Side-chain swaps in a helical minibinder against HypC

A histidine on a β-strand, flanked by leucine, phenylalanine and isoleucine, is the most distinctive residue of this site on HypC, a bacterial hydrogenase assembly protein. Its ring offers both a packing surface and a hydrogen-bonding partner amid largely hydrophobic neighbours.

The target sequence was: MCLAVPGKITAVTDNNAEVDFSGVKRAVSLDLVPDAKKNDYVLVHAGFAIQVLEPLEAQETLKLFKEIYGKAHGGAVSGPLSHIKP

The starting design, a 93-residue minibinder, was: SRRRRLFRALRELYRDLIANLAEFGVDVEDFARISFSDDISEIEIILRRLRRIYRAVREAASGGSEDERVLLFIIRIYIRTFERILRLLRRAQ

In silico complex, binder last:
């Protein structure tokens, strides 16, 4: 798995969403979080939004993610869990 | 159906976690078997396994390496996700 990375929902269509991951937009299934709406932050894994984050949770998760990947790889390559496949 | 999609997502998430644990050197033999049953009881079995895995990793993480902290964080997210899936399926009954 890539580490479950928070992203912001920019559009919702049926059970799917467009999610922005710091400028990269990906299609994501909302089957596990049917109440997610545009502008919500979500954790995404394996093409599924698995949790809707409150704004403070999103900040804390982004800090953890940046701390882990920034220390281990200088930000240019995959994070410390890069050998853990999605 | 929505039910079938939820069980498929659950099995994919669990399979990914088990593979990643094996790459970290965690003994996953007792946890590697996946049921193809679309029964709510399978989610309960997986939750028990995830909680055992969490405890095993926590006990092994004596020094608090970054990799171990990240793994514990991920396992906690999986537990929360599977609890949500269980709730969604029970509401549909």
């Amino acid at each position: 798995m890539c580490l479950a990375v928070p992203g912001k929902i920019t559009a919702v269509t049926d059970n799917n969403a467009e999610v922005d991951f710091s400028g990269v937009k990906r299609a994501v299934s909302l089957d596990l979080v049917p109440d997610a709406k545009k502008n919500d932050y979500v954790l995404v894994h394996a093409g599924f939004a698995i949790q809707v984050l409150e704004p403070l949770e999103a900040q804390e998760t982004l800090k953890l993610f940046k701390e882990i990947y920034g220390k281990a790889h200088g930000g240019a390559v995959s994070g410390p869990l890069s050998h853990i496949k999605p | 159906s929505r039910r079938r999609r939820l069980f498929r997502a659950l099995r994919e998430l669990y399979r990914d976690l088990i593979a990643n644990l094996a790459e970290f050197g965690v003994d996953v033999e007792d946890f590697a078997r996946i049921s193809f049953s679309d029964d709510i009881s399978e989610i309960e079995i997986i939750l028990r396994r995830l909680r055992r895995i969490y405890r095993a990793v926590r006990e092994a993480a004596s020094g608090g390496s970054e990799d171990e902290r990240v793994l514990l964080f991920i396992i906690r997210i999986y537990i929360r996700t599977f609890e949500r899936i269980l709730r969604l399926l029970r509401r549909a009954q």

All structures and effects described here were computed by prediction, and none was measured. Target residues are labelled as such, and all others belong to the binder.

At the start, Leu13 on helix 1 and Tyr78 on helix 3 met at the histidine, target His45. Arg5 formed a salt bridge with target Asp31, and Glu66 another with target Lys71. Each candidate was made from, and compared with, the best design up to that point, called the parent.

The first candidate combined L13Q, D16S and N20A on helix 1. Leu13 had rested against target His45, Asp16 had grazed it, and Asn20 had brushed target Met1 and Ile84. Predicted affinity stayed about level with that of the parent, which was retained. Gln13 hydrogen-bonded to the backbone of target His45 and Ser16 also bonded to that residue, while Ala20 found no lasting partner. The new polar contacts may have offset the lost packing.

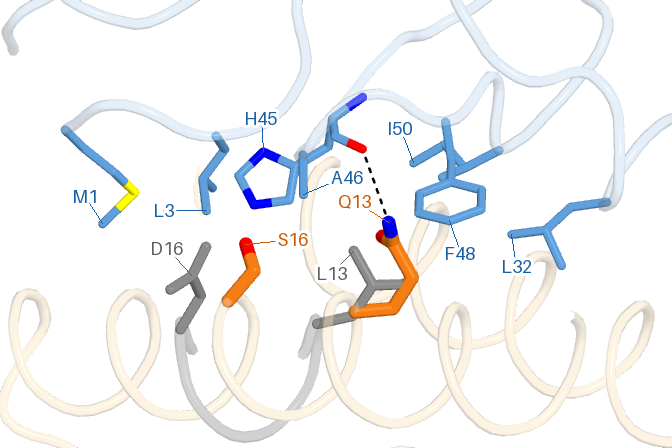
L13Q and D16S beside target His45, Ala46 and Phe48, with old side chains in gray, new ones in orange and target residues in blue. These views use one predicted model apiece and draw its polar contacts as dashes; a bond that most other predictions lack is treated as absent in the text.

On helix 3, F73W and L88I replaced residues lying against target Leu64 and Leu32, respectively. Modelled binding remained comparable, and neither swap was kept. Trp73 reached target Leu3 as well as Leu64, but Ile88 lost its contact, so a gain and a loss may have cancelled.

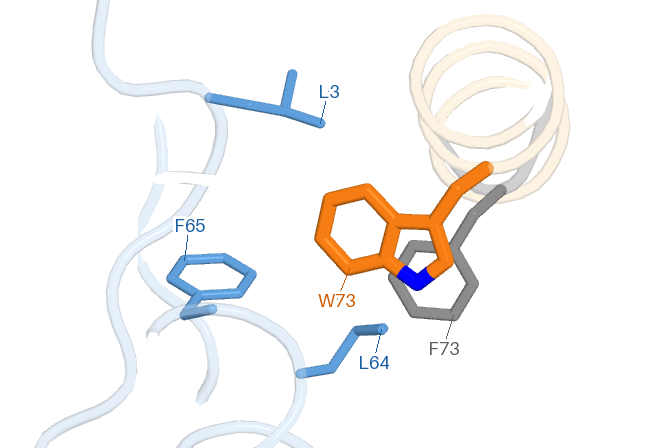
F73W near target Leu3, Leu64 and Phe65, with the old binder laid onto the new pose.

N20F and E23D altered helix 1 residues that skimmed target Ile84, while R84Y replaced a helix 3 arginine that touched target Val33 and bonded to the backbone of target Ile50. Carrying these swaps, the binder was predicted to interact more weakly than the parent. It could not be placed reliably on the target, so no contacts were available to explain the decline.

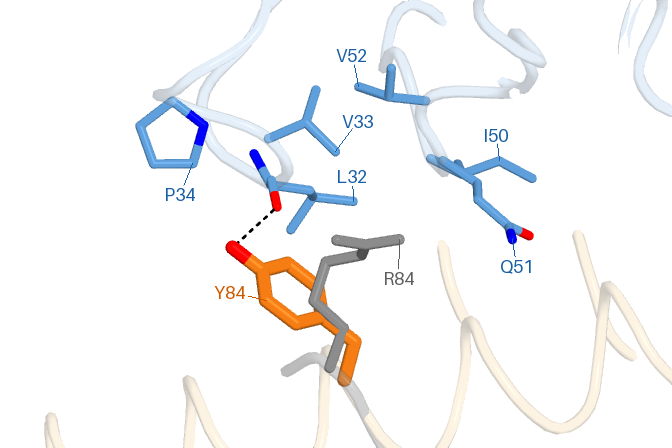
R84Y beside target Leu32, Val33 and Ile50.

R2Y and N20D came together on helix 1, where Arg2 had no stable contact and Asn20 only glancing ones with target Met1 and Ile84. With this pair, the modelled binder appeared to bind more tightly, and it became the parent. Tyr2 lay against target Asp31 and hydrogen-bonded to its backbone, whereas Asp20 merely grazed target Met1 and His45. The new hold on that target loop was the more visible explanation, although neither swap was tested alone.

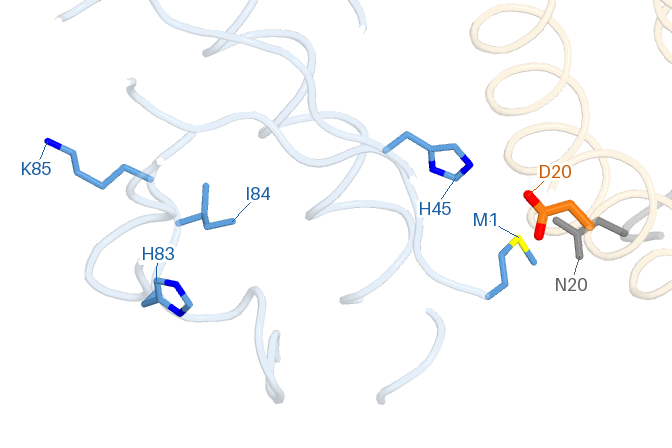
N20D near target Met1, His45 and Ile84.

Y2F removed the hydroxyl from that tyrosine, and A9G removed a helix 1 methyl group that touched target Phe48. Checked in silico, the pair looked like a downgrade. Phe2 still lay against target Asp31 but lacked the hydrogen bond, Gly9 only brushed target Ala46, and Tyr78 lost its bond to target His45. Either the missing hydroxyl or glycine's poor packing and helix propensity could have been responsible.

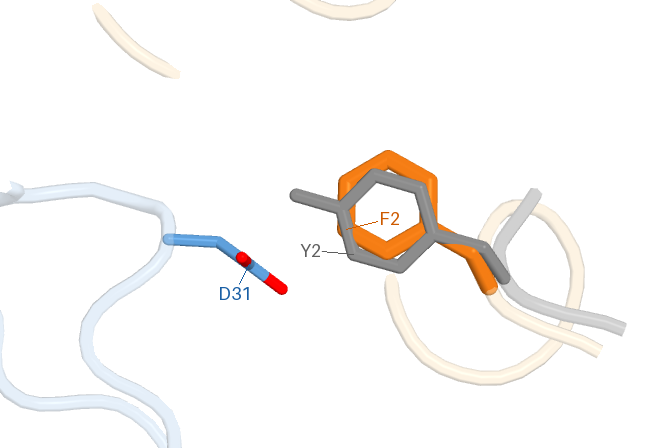
Y2F at target Asp31, with the old binder superimposed on the new pose.

R5Q and Y78Q exchanged the arginine paired with target Asp31 and the tyrosine that both touched and hydrogen-bonded to target His45. The computed association was far weaker than in the parent, and no dependable pose emerged. Glutamine supplies neither a charge nor an aromatic face, so two anchors may have been lost at once.

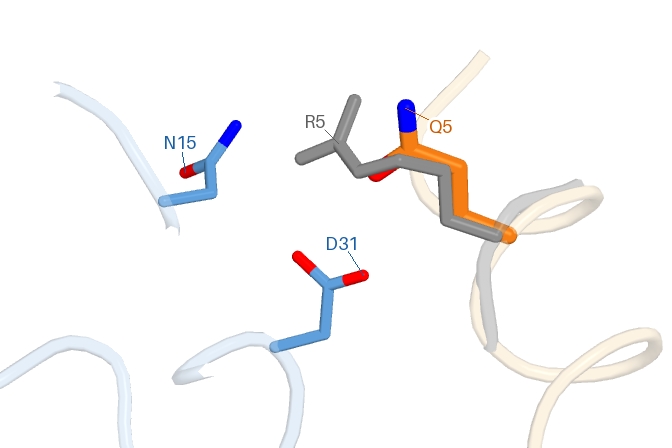
R5Q near target Asn15 and Asp31, with the variant laid onto the earlier design's pose.

Another candidate carried L13R, D16G and R76Y. In the parent, Leu13 sat against target Phe48, Asp16 grazed target His45 and Ala46, and Arg76 on helix 3 skimmed target Leu64. Predicted affinity sank far below the parent's. Arg13 kept the packing and bonded to target His45, but Tyr78 lost its own bond there, and Gly16 and Tyr76 made no lasting contact. Arginine may have competed with Tyr78 for the histidine, or glycine may have loosened helix 1.

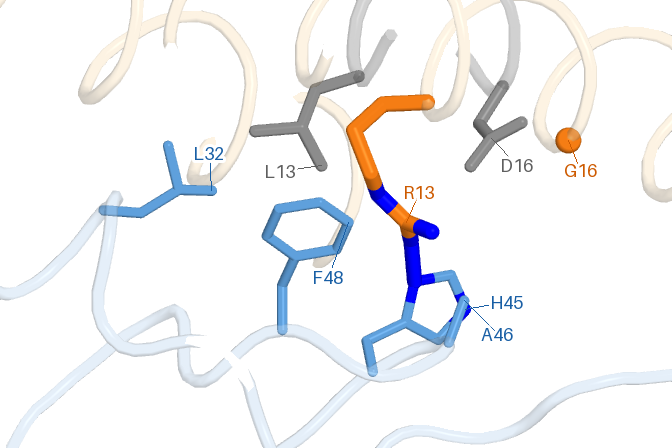
L13R and D16G beside target His45, Ala46 and Phe48.

L13I, V70I and F73P changed residues resting on target Phe48, Ile68 and Leu64, respectively. Modelled binding improved, and all three passed into the new parent. In a shifted pose, Ile13 spanned target His45, Phe48 and Ile50, while Ile70 and Pro73 kept their predecessors' partners. Asp16 settled against target His45 and Ile77 against target Phe65. Isoleucine may have fitted the strand surface better, and proline, which tends to bend helices, may have repositioned helix 3, but their contributions could not be separated.

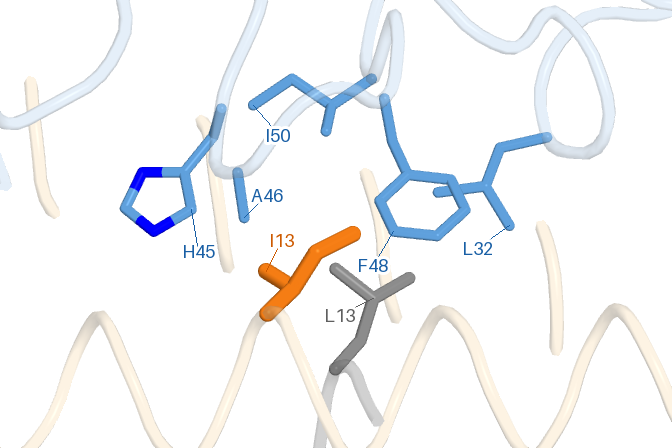
L13I among target His45, Phe48 and Ile50.

E23M changed a helix 1 residue with no regular partner, and A60E a helix 2 alanine lying against target Ile84. The predicted interaction roughly matched that of the parent, which stayed in place. Met23 reached target Met1, and Glu60 touched and hydrogen-bonded to target His83. These contacts involved the ends of the target chain, where flexibility may have limited their value.

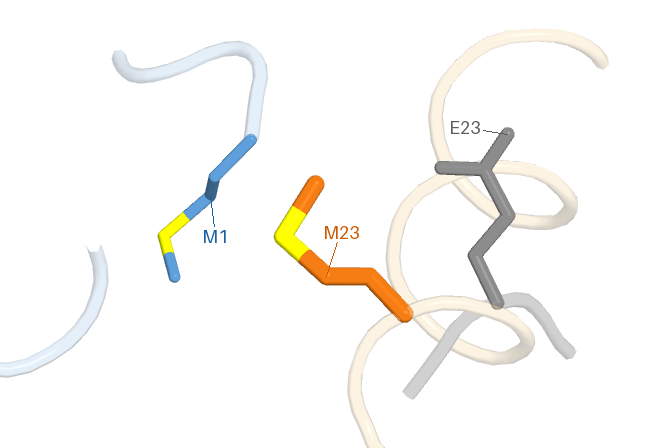
E23M beside target Met1.

D27Y, L71F and T81L were then applied together. Asp27, in a loop, had shared a backbone hydrogen bond with target Ile84 and touched target Lys85. On helix 3, Leu71 had grazed target Leu3 and Leu81, and Thr81 had touched target Ile50 and bonded to its backbone. With these swaps, the modelled binder appeared to bind far less tightly. Phe71 met target Pro80 and Leu81, and the binder's Leu81 still touched target Ile50, but Tyr27 only brushed target Pro86. Both hydrogen bonds were gone, and the added hydrophobic contact apparently could not replace them.

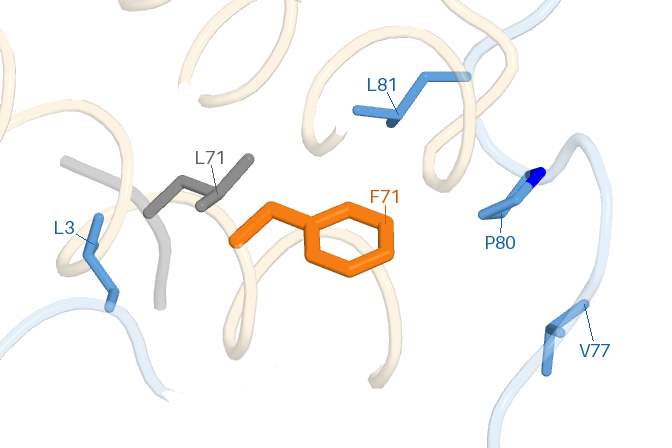
L71F near target Leu3, Pro80 and Leu81.

A60E returned alongside Y78N. Ala60 had touched target Ile84, while Tyr78 lay against target His45 and Ile50 and bonded to both the histidine and the backbone of target Ala4. In silico, this looked like a step down. The pose shifted, Glu60 found no partner, and Asn78 retained only the histidine contacts. Since A60E had been tolerated in another combination, the lost reach and bulk of tyrosine seemed the likelier cause.

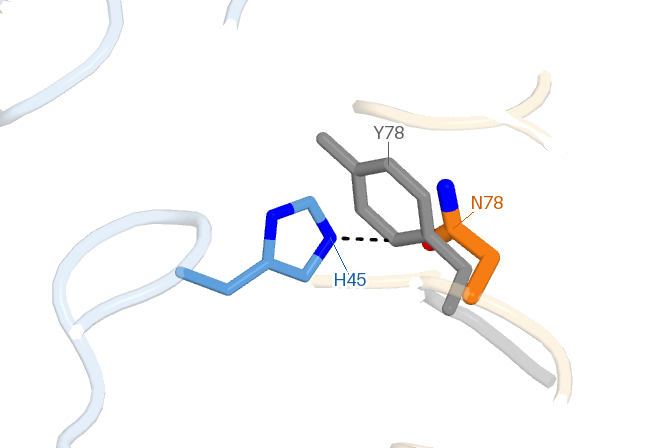
Y78N at target His45, with the old binder laid onto the new pose.

Y78D replaced the same tyrosine, accompanied by I53L at a helix 2 contact with target Pro86. Computed binding was weaker than in the parent. The pose moved again, Leu53 lost contact, and Asp78 kept just a hydrogen bond to target His45. Together with the asparagine result, this suggested that bonding to the histidine was only part of the tyrosine's role.

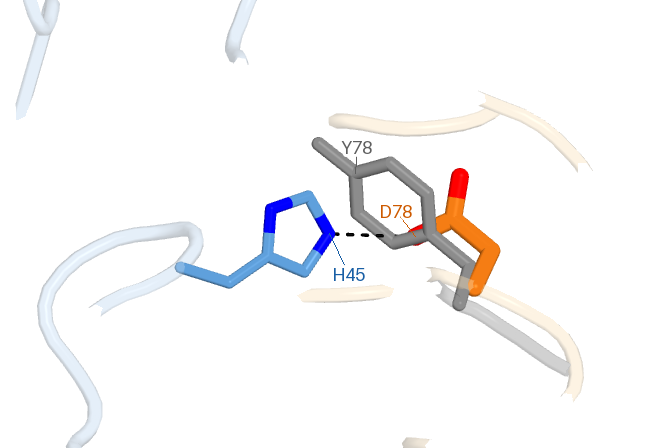
Y78D at target His45, with the old binder overlaid on the new pose.

R5Y, I13S and I53Y altered the salt bridge to target Asp31, the contact spanning target His45, Phe48 and Ile50, and the contact with target Pro86. Expected affinity fell far below the parent's, and the binder's placement became uncertain. Losing a charge pair and central hydrophobic packing together was a plausible cause, though no reliable structure supported it.

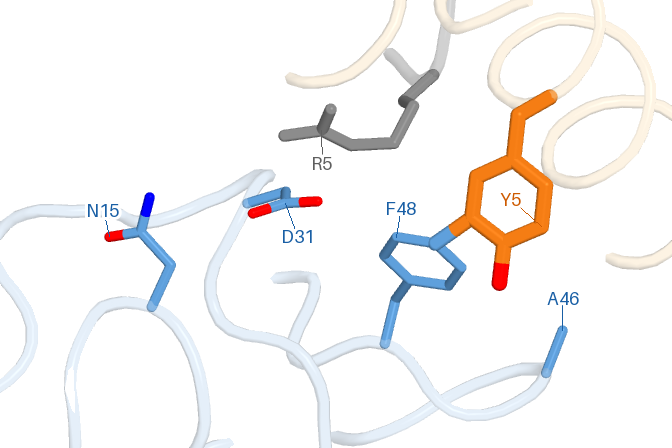
R5Y near target Asn15, Asp31 and Phe48.

E12I replaced a helix 1 glutamate lying against target Phe48, and S62E a helix 2 serine with no stable contact. Predicted binding improved, making this candidate the parent. Ile12 stayed on target Phe48 and Glu62 remained unengaged, while Asp16 gained contact with target Ala46 and Asp20 with target Cys2. A hydrocarbon side chain probably suited the aromatic ring better than a carboxylate, although an indirect effect of Glu62 could not be excluded.

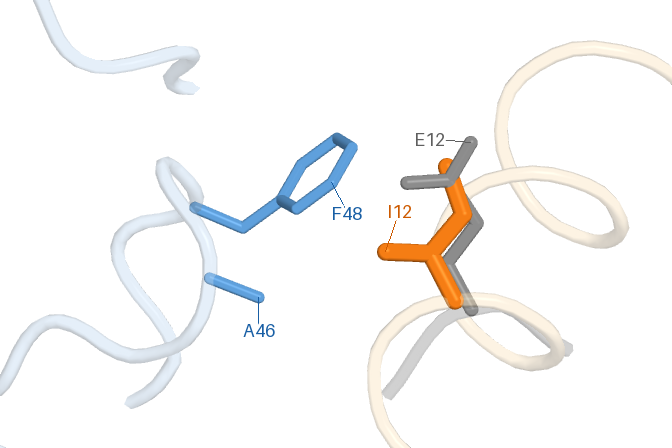
E12I beside target Ala46 and Phe48.

L17F changed a helix 1 leucine that skimmed target Leu3 and His45, and R84P the arginine now bonded to the backbones of target Leu32 and Ile50. Carrying both, the binder formed a far weaker predicted interaction than the parent. Neither new residue held a contact, and Asp20 lost a bond to the backbone of target Leu3. Proline cannot donate arginine's hydrogen bonds and may also have distorted this stretch of helix 3, even though one had been accommodated at position 73.

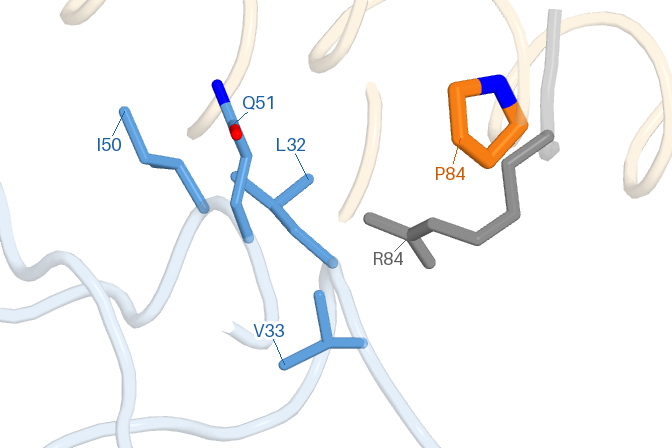
R84P near target Leu32, Val33 and Ile50.

L6M on helix 1 and R52P on helix 2 replaced, respectively, a contact with target Leu32 and a hydrogen bond to the backbone of target Pro86. With them, the modelled binder appeared to hold the target less tightly. Met6 preserved its contact in a shifted pose, but Pro52 made none, and Ile13 left target Phe48. The lost bond or a disturbed helix may have mattered, though methionine could have shared the responsibility.

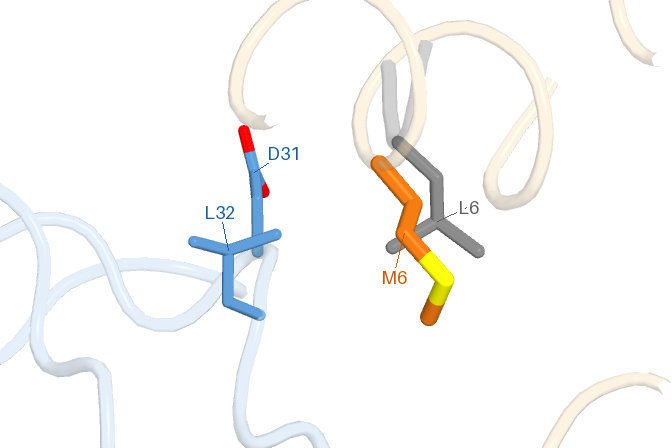
L6M beside target Asp31 and Leu32.

D16E lengthened an aspartate that bonded to target His45 and also touched target Ala46, while T81L removed the threonine bonded to the backbone of target Ile50. Assessed in silico, the pair looked like a large downgrade. Glu16 only grazed its former partners, and the binder's Leu81 touched target Ile50 without a hydrogen bond. The pose shifted, drawing Leu6, Ala9 and Leu10 off target Leu32. Both candidates containing T81L had fared far worse than their parents, which pointed to a need for a small polar residue there without isolating it.

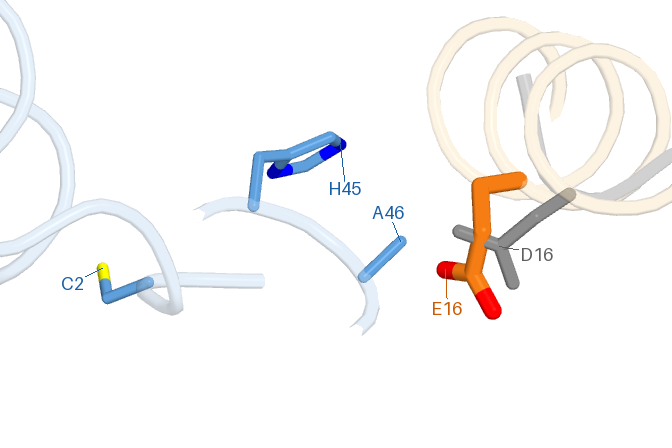
D16E near target Cys2, His45 and Ala46.

The best design overall was therefore the parent established by E12I and S62E, which also carried R2Y, N20D, L13I, V70I and F73P. It was predicted to bind far better than the starting design, with a confidently modelled interface.

Its sequence was: SYRRRLFRALRIIYRDLIADLAEFGVDVEDFARISFSDDISEIEIILRRLRRIYRAVREAAEGGSEDERILLPIIRIYIRTFERILRLLRRAQ

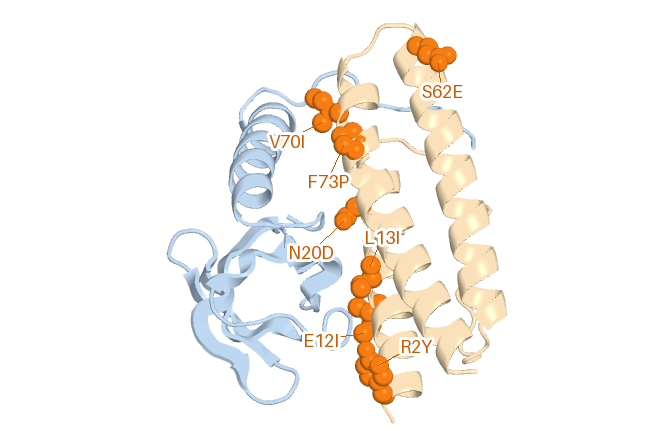
The final complex, with the target in pale blue, the binder in pale orange and side chains that differ from the start as orange spheres.

Because swaps always came in groups, the preferences of individual positions remained inferences. The predictions favored surrounding target His45 with a hydrogen-bonding aromatic at Tyr78, a branched hydrophobic residue at Ile13 and a short polar one at Asp16, with Ile12 covering target Phe48. At target Asp31 they favored the charge of Arg5 and the hydroxyl-bearing ring of Tyr2, while Thr81 and Arg84 supplied hydrogen bonds to the target backbone. Hydrophobic side chains filled out the interface: Leu6, Ala9, Leu10 and Ile85 on target Leu32, Ile70 and Ile74 on target Ile68, and Ile77 on target Phe65. Phe24, Asp27, Arg52 and Ile53 held the target's C-terminal tail through packing and bonds to its backbone.

The predictions disfavored combinations that shrank Tyr78 to a smaller polar residue, removed the charge of Arg5, put glycine into helix 1, or traded the hydrogen bonds at positions 27, 52, 81 and 84 for bulkier hydrophobic residues or proline.